# Antibody Fv designs against a helix-turn-helix DNA binding domain protein

Target, a helix-turn-helix DNA binding domain protein: MSTPAQYRKKPVVVEALQWTGDNAEDLAEWATMPCHGAIPGSELICFMSMDDDEIFDTVESMRYDEFRAVGATAALWVNANQSWLPIKDGEWVVKDRLGFYPVEDGVFAETYEPVP

Starting Fv, numbered sequentially along each chain: VH: DVQLQESGPSLVKPSQTLSLTCSVTGDSIRGKFWSWIRKFPGNRLEYMGYVFTAGNTFYNPSLKSRISITRDTSKNQYYLDLNSVTTEDTATYYCANNALRYWGQGTLVTVSA VL: DIVLTQSPATLSVTPGNSVSLSCRASQSVGSGLHWYQQKSHESPRLLIKAASNLESGIPSRFSGSGSGTDFTLSINSVETEDFGMYFCQQAFDLSKTFGGGTKLEIK

A model of the two together, with the target as the first chain:
């Protein structure tokens, strides 16, 4: 018979940057990861504002309409999902060893603290 | 309404450094890849490379030891430096965005003694 | 290195007729092949992205096809404004090699 046991999660220090609606260039330059494929030395830009001229090529036109419909102001490549996800002003972009993922501002405030 | 414009000398002597500026208006150059392309007499086009940040550049292997592409975000400009030029570097030089969708008007640089 | 061979080098056509321009890659580039038009004293203009995707603002008489090593740009009912140079460009690797071009001229 297997029964649950108690564990404590190990603390992890991560980098994070808040999407403010005005700092797309900072996020785009920070949120990059190695391109997996035949193009050596290239990097994938993992963050793009929905106002960027290249957004249609980045998320495809059909996904663009979906993102606009849910009120997205930017798109984030989440490597764990192998897809672009919509994000809104105020959400946080967190970097871990697998890539980038979004965290809502309220959740970020409850679960993360600055490192002294 | 993004616009690119090349500027720099139209005549460079052999063995000197060819230096060009691309001025970008209508958007910030931060967070994007920016390219240089040249067109030789006889209509042959060559992709020269790109800059994204100081530590993230690509240079065509045929030019690798001679080429440098840099940027200045405070001026919203990026630059081409091509060292040790010869008459074979005579071409029209274009700046362009990463997708090669938006191009400058081009500037002819002649390398001649 | 990926070499792109365009043929023919020059193509003479009477306006109203249709033409096809060929681009052949020395190795597979998948669908990573773009087409550009360049008229005299102008910068290159992107026509077709990723083998077959027509750019916004490009007339529907332009179309692209192919994958791997063999690619075709077709112009249905050529207009006088279409005369000029046409280049293919591979976007499979960072070298972004261009083809040698095809000159489309009035017959």
């Amino acid at each position: 018979m297997s029964t649950p046991a108690q564990y404590r999660k190990k603390p992890v220090v991560v980098e994070a940057l808040q999407w403010t609606g005005d700092n797309a260039e900072d996020l785009a330059e920070w949120a990059t990861m190695p391109c997996h494929g035949a193009i050596p030395g290239s990097e994938l830009i993992c963050f793009m504002s929905m106002d960027d001229d290249e957004i249609f090529d980045t998320v495809e036109s059909m996904r663009y309409d979906e993102f606009r419909a849910v009120g997205a102001t930017a798109a984030l490549w989440v490597n764990a999902n192998q897809s672009w996800l919509p994000i809104k002003d105020g959400e946080w972009v967190v970097k871990d060893r697998l890539g980038f993922y979004p965290v809502e501002d309220g959740v970020f405030a409850e679960t993360y603290e600055p490192v002294p | 309404d993004v616009q690119l414009q090349e500027s720099g000398p139209s005549l460079v002597k052999p063995s000197q450094t060819l230096s060009l500026t691309c001025s970008v208006t209508g958007d910030s150059i931060r967070g994007k890849f920016w390219s240089w392309i040249r067109k030789f007499p006889g209509n042959r086009l060559e992709y020269m490379g790109y800059v994204f940040t100081a530590g993230n550049t690509f240079y065509n292997p045929s030019l690798k030891s001679r080429i440098s592409i840099t940027r200045d975000t405070s001026k919203n400009q990026y630059y081409l430096d091509l060292n040790s030029v010869t008459t074979e570097d005579t071409a029209t030089y274009y700046c362009a965005n990463n997708a090669l969708r938006y191009w400058g008007q081009g500037t002819l640089v002649t390398v001649s003694a | 290195d990926i070499v792109l061979t365009q043929s023919p080098a020059t193509l003479s056509v009477t306006p109203g007729n249709s033409v096809s321009l060929s681009c052949r890659a020395s190795q597979s580039v998948g669908s990573g092949l773009h087409w550009y038009q360049q008229k005299s004293h102008e910068s290159p203009r992107l026509l077709i992205k990723a083998a077959s995707n027509l750019e916004s603002g490009i007339p529907s008489r332009f179309s692209g096809s192919g994958s791997g090593t063999d690619f075709t740009l077709s112009i249905n009912s050529v207009e006088t404004e279409d005369f000029g140079m046409y280049f293919c460009q591979q976007a499979f690797d960072l070298s972004k090699t261009f083809g040698g071009g095809t000159k489309l001229e009035i017959k």

All structures and effects on binding reported here were computed, not measured in an experiment.

## CDR-H1 and its neighbours

The first design combined VH Gly31Ser/Tyr50Phe with VL Asp93Leu. VH Gly31 had formed a backbone hydrogen bond to target Glu29, VH Tyr50 had no stable contact, and VL Asp93 grazed target Ile39. The modelled interface deteriorated relative to the start. No reliable pose emerged, though crowding by a side chain at VH 31 was one possible cause.

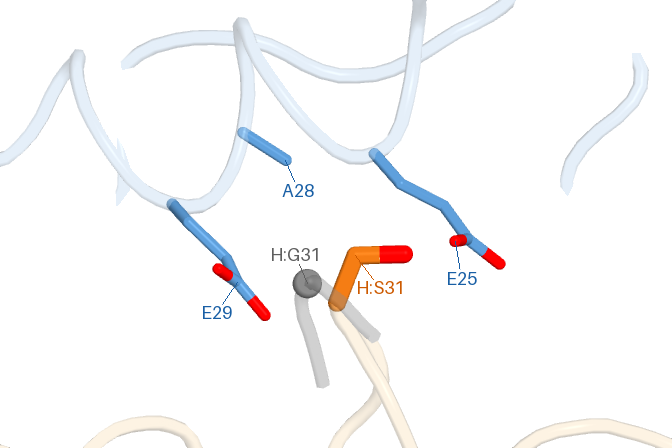
VH Gly31Ser near target Glu25, Ala28 and Glu29, with the old side chain gray, the new one orange and target residues blue. In every panel, a dashed line is a polar contact in that particular model; the text goes by what most predictions agree on, which may be fewer bonds.

VH Arg30Lys/Phe33Pro/Tyr50Pro came next. VH Arg30 had lain against target Glu25 and Glu29 and formed salt bridges with Asp26 and Glu29, while VH Phe33 rested on target Ile45. The set was expected to hurt binding, and its placement was uncertain. Lysine kept the charge but may have bridged the acids less well, and either proline could have strained the backbone.

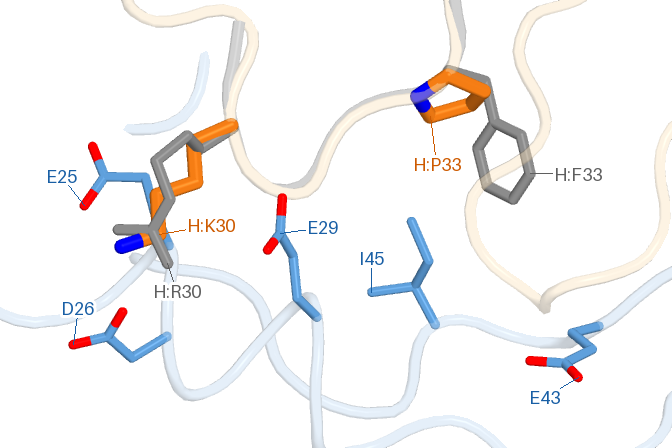
VH Arg30Lys/Phe33Pro, overlaid on the earlier pose, near target Asp26, Glu29 and Ile45.

VH Ser28Arg/Lys32Asn replaced a serine touching target Glu25 and a lysine paired with target Asp52. The modelled interface worsened, leaving no dependable pose. Neutral asparagine could not keep the salt bridge, and the added arginine apparently did not compensate.

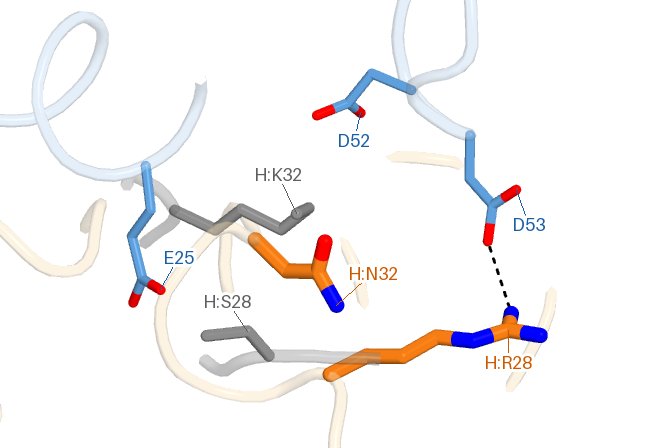
VH Ser28Arg/Lys32Asn beside target Glu25, Asp52 and Asp53.

## CDR-H3, CDR-L3 and the adjoining loops

VH Tyr50Pro/Arg101Val was paired with VL Phe92Leu. VH Arg101 had formed a salt bridge with target Asp57, VL Phe92 brushed target Ala38 and Ile39, and VH Tyr50 had no regular partner. This design was expected to hurt binding. Its contacts could not be resolved, but removing a positive charge opposite an acid was a plausible cost.

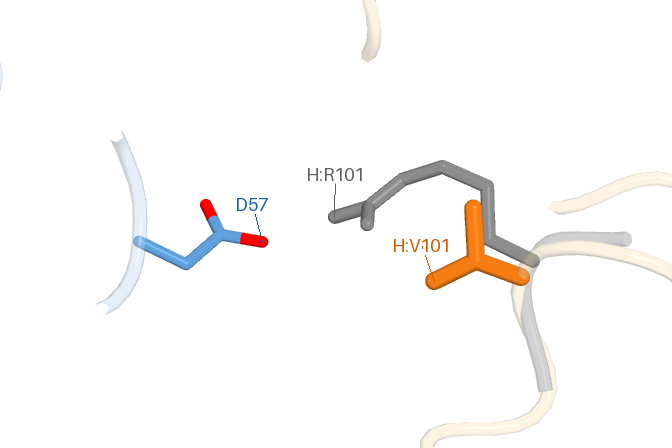
VH Arg101Val, overlaid on the earlier pose, near target Asp57.

VH Gly31Arg with VL Phe92Tyr/Asp93Met altered the glycine bonded to target Glu29 and the CDR-L3 residues skimming target Ile39. Here the modelled interface deteriorated sharply, and the binder could not be placed with confidence. Arginine suited the acidic helix in charge, but there may have been no room for it so close to the target.

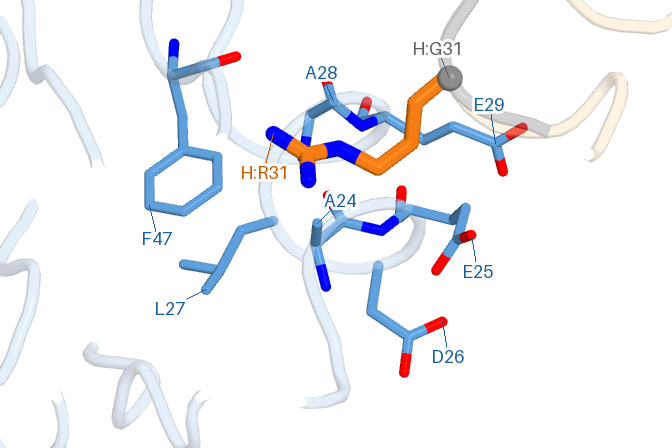
VH Gly31Arg, overlaid on the earlier pose, beside target Ala24 to Glu29 and Phe47.

In VH Phe52Tyr/Thr53Pro/Arg101Trp, the original phenylalanine had nestled against target Glu29, Thr32 and Ile45, the threonine lightly met Glu29, and the arginine paired with Asp57. Predicted binding suffered, and the pose was uncertain. The lost charge, an added hydroxyl at a packed site or a stiffened CDR-H2 could each have contributed.

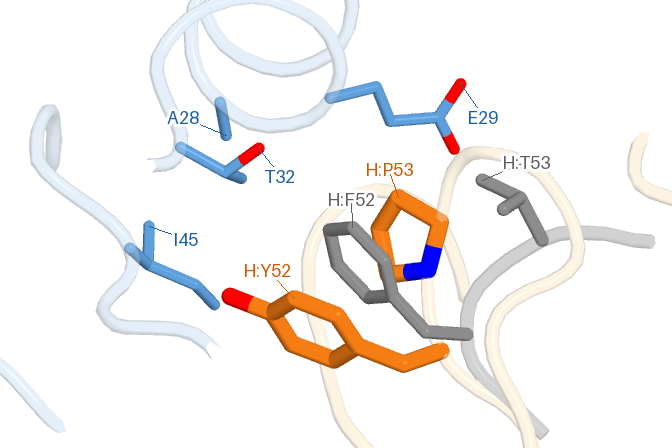
VH Phe52Tyr/Thr53Pro, overlaid on the earlier pose, near target Ala28, Glu29, Thr32 and Ile45.

VH Gly31Asn with VL Phe92Trp revisited the backbone contact to target Glu29 and the faint contact with target Ala38 and Ile39. The pair was expected to hurt, and gave no trustworthy pose. Both substitutions added bulk, so crowding was possible at either site.

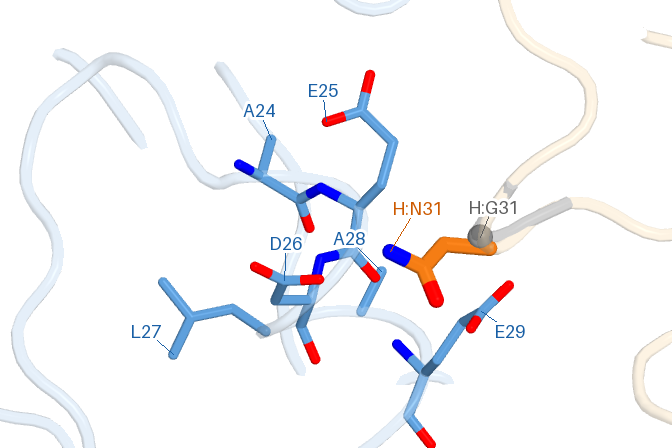
VH Gly31Asn, overlaid on the earlier pose, beside target Ala24 to Glu29.

VH Ser28Asn/Arg30Val/Phe33Met changed the residues facing target Glu25, the Asp26/Glu29 pair and Ile45, respectively. The modelled interface deteriorated, with no clear binding geometry. Valine's inability to form the salt bridges of VH Arg30 was a likely factor.

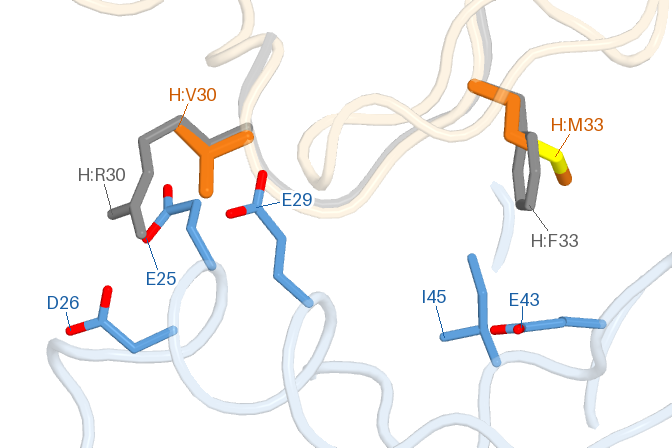
VH Arg30Val/Phe33Met, overlaid on the earlier pose, near target Asp26, Glu29 and Ile45.

VH Asn98Arg was combined with VL Ala91Ser/Phe92Val. Neither VH Asn98 nor VL Ala91 had a persistent contact, and VL Phe92 only grazed target Ala38 and Ile39. The modelled interface improved greatly, and this design became the running best.

The pose shifted. VH Arg98 formed a salt bridge with target Glu54 and hydrogen bonds to Ser42 and the Gly41 backbone. VL Val92 brushed target Pro40, while VL Ser91 had no stable partner. VH Tyr50 gained a hydrogen bond to the target Gly41 backbone, and VH Asn97 and Arg101 engaged target Asp53. The VH Lys32 bridge to target Asp52 was lost, as was the packing of VL Lys49 against target Asp57 and of VL Leu94 against target Ile39. A long cationic side chain reaching both an acid and a polar loop probably helped, although it was not tested alone.

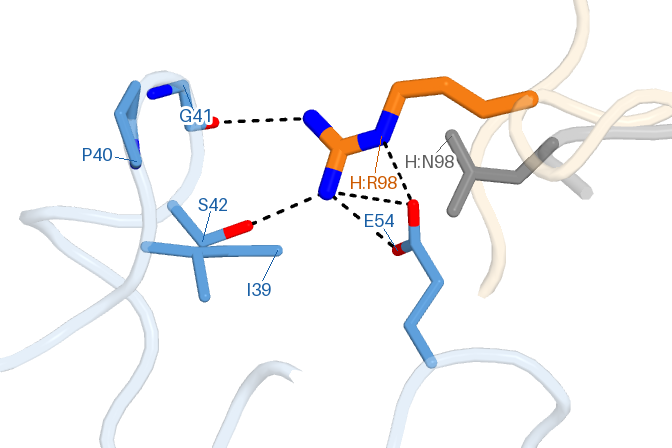
VH Asn98Arg, with the old binder overlaid on the new pose, near target Gly41, Ser42 and Glu54.

## CDR-H1 and the VL loops

On that background, VH Arg30Asn/Phe33Thr/Arg101Lys altered the salt bridges to target Asp26 and Glu29, the packing against Ile45 and the bridge to Asp53. The design was expected to hurt considerably compared with the running best. No credible pose was obtained, but weakening charge pairs at separate acidic patches could explain the drop.

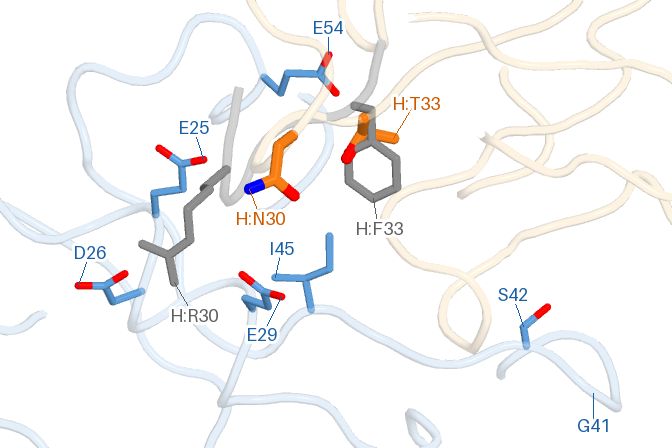
VH Arg30Asn/Phe33Thr near target Asp26, Glu29 and Ile45.

VH Arg30Tyr with VL Val92Tyr replaced the arginine paired with target Asp26 and Glu29 and the valine skimming target Pro40. The modelled interface became much worse, and the pose was unresolved. The VH tyrosine lacked the charge to match those acids, and the VL tyrosine may have added to the cost.

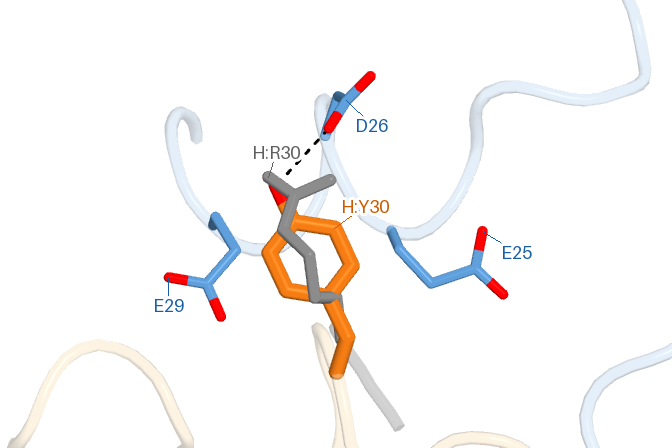
VH Arg30Tyr beside target Glu25, Asp26 and Glu29.

VL Ser31Asn/Asn53Ser changed positions in CDR-L1 and CDR-L2 that had no lasting contact with the target. These substitutions were expected to help, and both were carried into the running best. Neither new residue made a stable contact, so the contacts did not explain the gain.

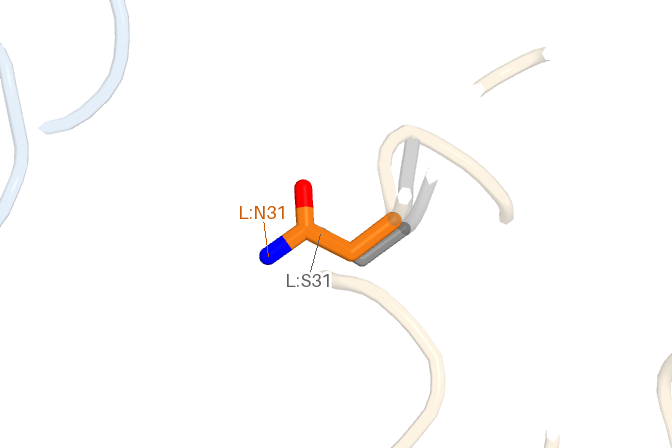
VL Ser31Asn, with no target residue close enough to be drawn.

## Around the target's Pro40 loop and Asp53

VH Arg98Tyr/Tyr102Asn was joined by VL Leu94Gln. VH Arg98 had engaged target Gly41, Ser42 and Glu54, VH Tyr102 grazed target Asp53, and VL Leu94 lay against target Pro40 and Gly41. The modelled interface deteriorated steeply.

In a shifted pose, VH Tyr98 merely brushed target Ser42, VL Gln94 rested against it, and VH Asn102 had no steady partner. VH Asn97 and Arg101 let go of target Asp53, while the starting design's bridges from VH Lys32 to target Asp52 and from VH Arg101 to target Asp57 returned. This partial reversion suggested that VH Arg98 had anchored the newer pose.

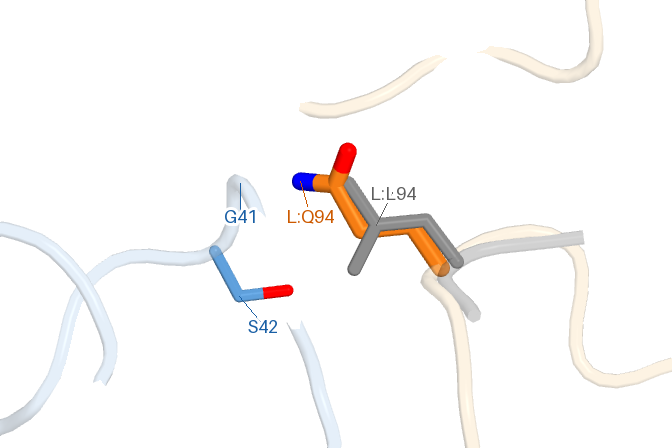
VL Leu94Gln, with the old binder overlaid on the new pose, near target Gly41 and Ser42.

VH Arg30Tyr/Tyr50Arg with VL Leu94Phe replaced the partner of target Asp26 and Glu29, a hydrogen bond to the Gly41 backbone, and the leucine against Pro40 and Gly41. The combination was expected to hurt badly, and its pose was unreliable. The new arginine apparently did not make up for the one removed, suggesting that the position of a charge mattered.

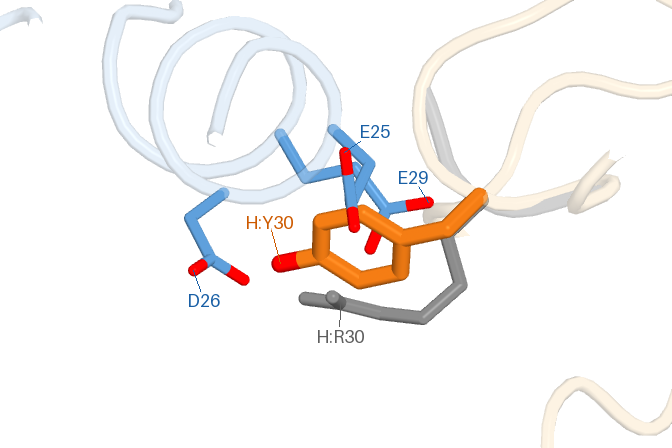
VH Arg30Tyr, overlaid on the earlier pose, near target Glu25, Asp26 and Glu29.

VH Gly31Asp/Phe33Tyr with VL Val92Ile changed residues contacting target Glu29, Ile45 and, faintly, Pro40. A large deterioration of the modelled interface followed, without a well-defined pose. Aspartate may have brought both crowding and charge repulsion to the acidic helix.

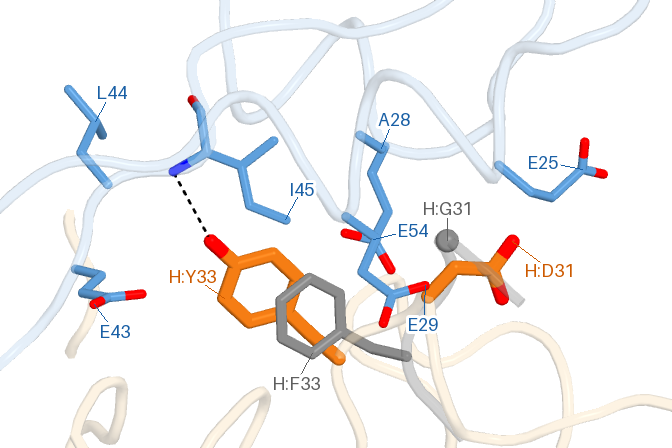
VH Gly31Asp/Phe33Tyr near target Glu25, Glu29 and Ile45.

VH Phe33Pro/Tyr102Arg was combined with VL Ser95Leu. VH Phe33 had rested on target Ile45, VH Tyr102 lightly touched target Asp53, and VL Ser95 had no consistent contact. The modelled interface improved, making this the running best.

VH Pro33 kept the contact with target Ile45, VH Arg102 formed a salt bridge with target Asp53, and VL Leu95 found no stable partner. VH Asn56 gained packing against target Ser42 and Glu43 and a hydrogen bond to the Glu43 backbone. VL Lys49 lost its bridge to target Asp57, and VL Leu94 left target Pro40 and Gly41. The new charge pair was a plausible source of the gain, though not isolated. Since proline was tolerated here, the earlier decline with VH Phe33Pro may have come from its accompanying substitutions or the different background.

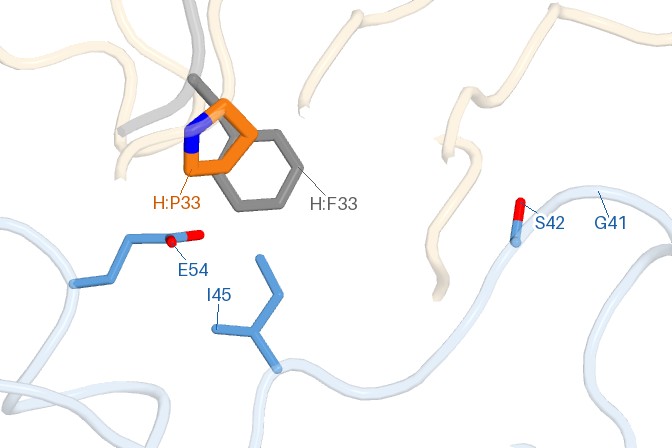
VH Phe33Pro near target Gly41, Ser42, Ile45 and Glu54.

## What the predictions favor

That design was the best overall, with a confidently modelled interface and far better predicted binding than the start. It carried VH Phe33Pro/Asn98Arg/Tyr102Arg and VL Ser31Asn/Asn53Ser/Ala91Ser/Phe92Val/Ser95Leu.

Final sequence: VH: DVQLQESGPSLVKPSQTLSLTCSVTGDSIRGKPWSWIRKFPGNRLEYMGYVFTAGNTFYNPSLKSRISITRDTSKNQYYLDLNSVTTEDTATYYCANRALRRWGQGTLVTVSA VL: DIVLTQSPATLSVTPGNSVSLSCRASQSVGNGLHWYQQKSHESPRLLIKAASSLESGIPSRFSGSGSGTDFTLSINSVETEDFGMYFCQQSVDLLKTFGGGTKLEIK

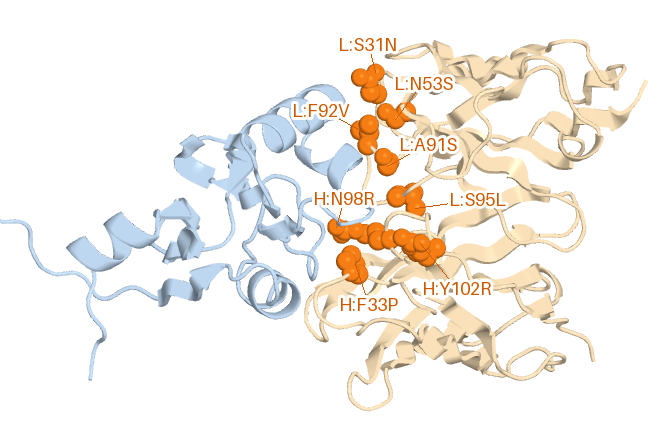
The final complex, with the target pale blue, the binder pale orange and side chains that differ from the start as orange spheres.

The predictions favored well-placed arginines against two acidic patches. VH Arg30 paired with target Asp26 and Glu29, supported by framework VH Arg71 at Glu29. In CDR-H3, VH Arg98 paired with target Glu54, while VH Arg101 and Arg102 paired with Asp53, which also hydrogen-bonded to VH Asn97.

Nonpolar contacts complemented these charges: VH Pro33 and Phe52 against target Ile45, VH Phe58 against target Ile39, and VL Lys49 and Ala50 against target Phe56. VH Asn56 and Thr57 hydrogen-bonded to the target backbone at Glu43 and Gly41, and polar VL His34 and Ser91 to target Asp57.

The models favored keeping glycine at VH 31, where its backbone met target Glu29, and arginine at VH 30, 98 and 101. Every design that replaced one of these lost predicted binding, even with lysine at VH 30 or 101, as did every design that replaced VH Tyr50. Because substitutions always came in groups, these preferences remained inferences. The main things to avoid appeared to be added bulk or negative charge at VH 31 and the loss of arginines facing the target's acids.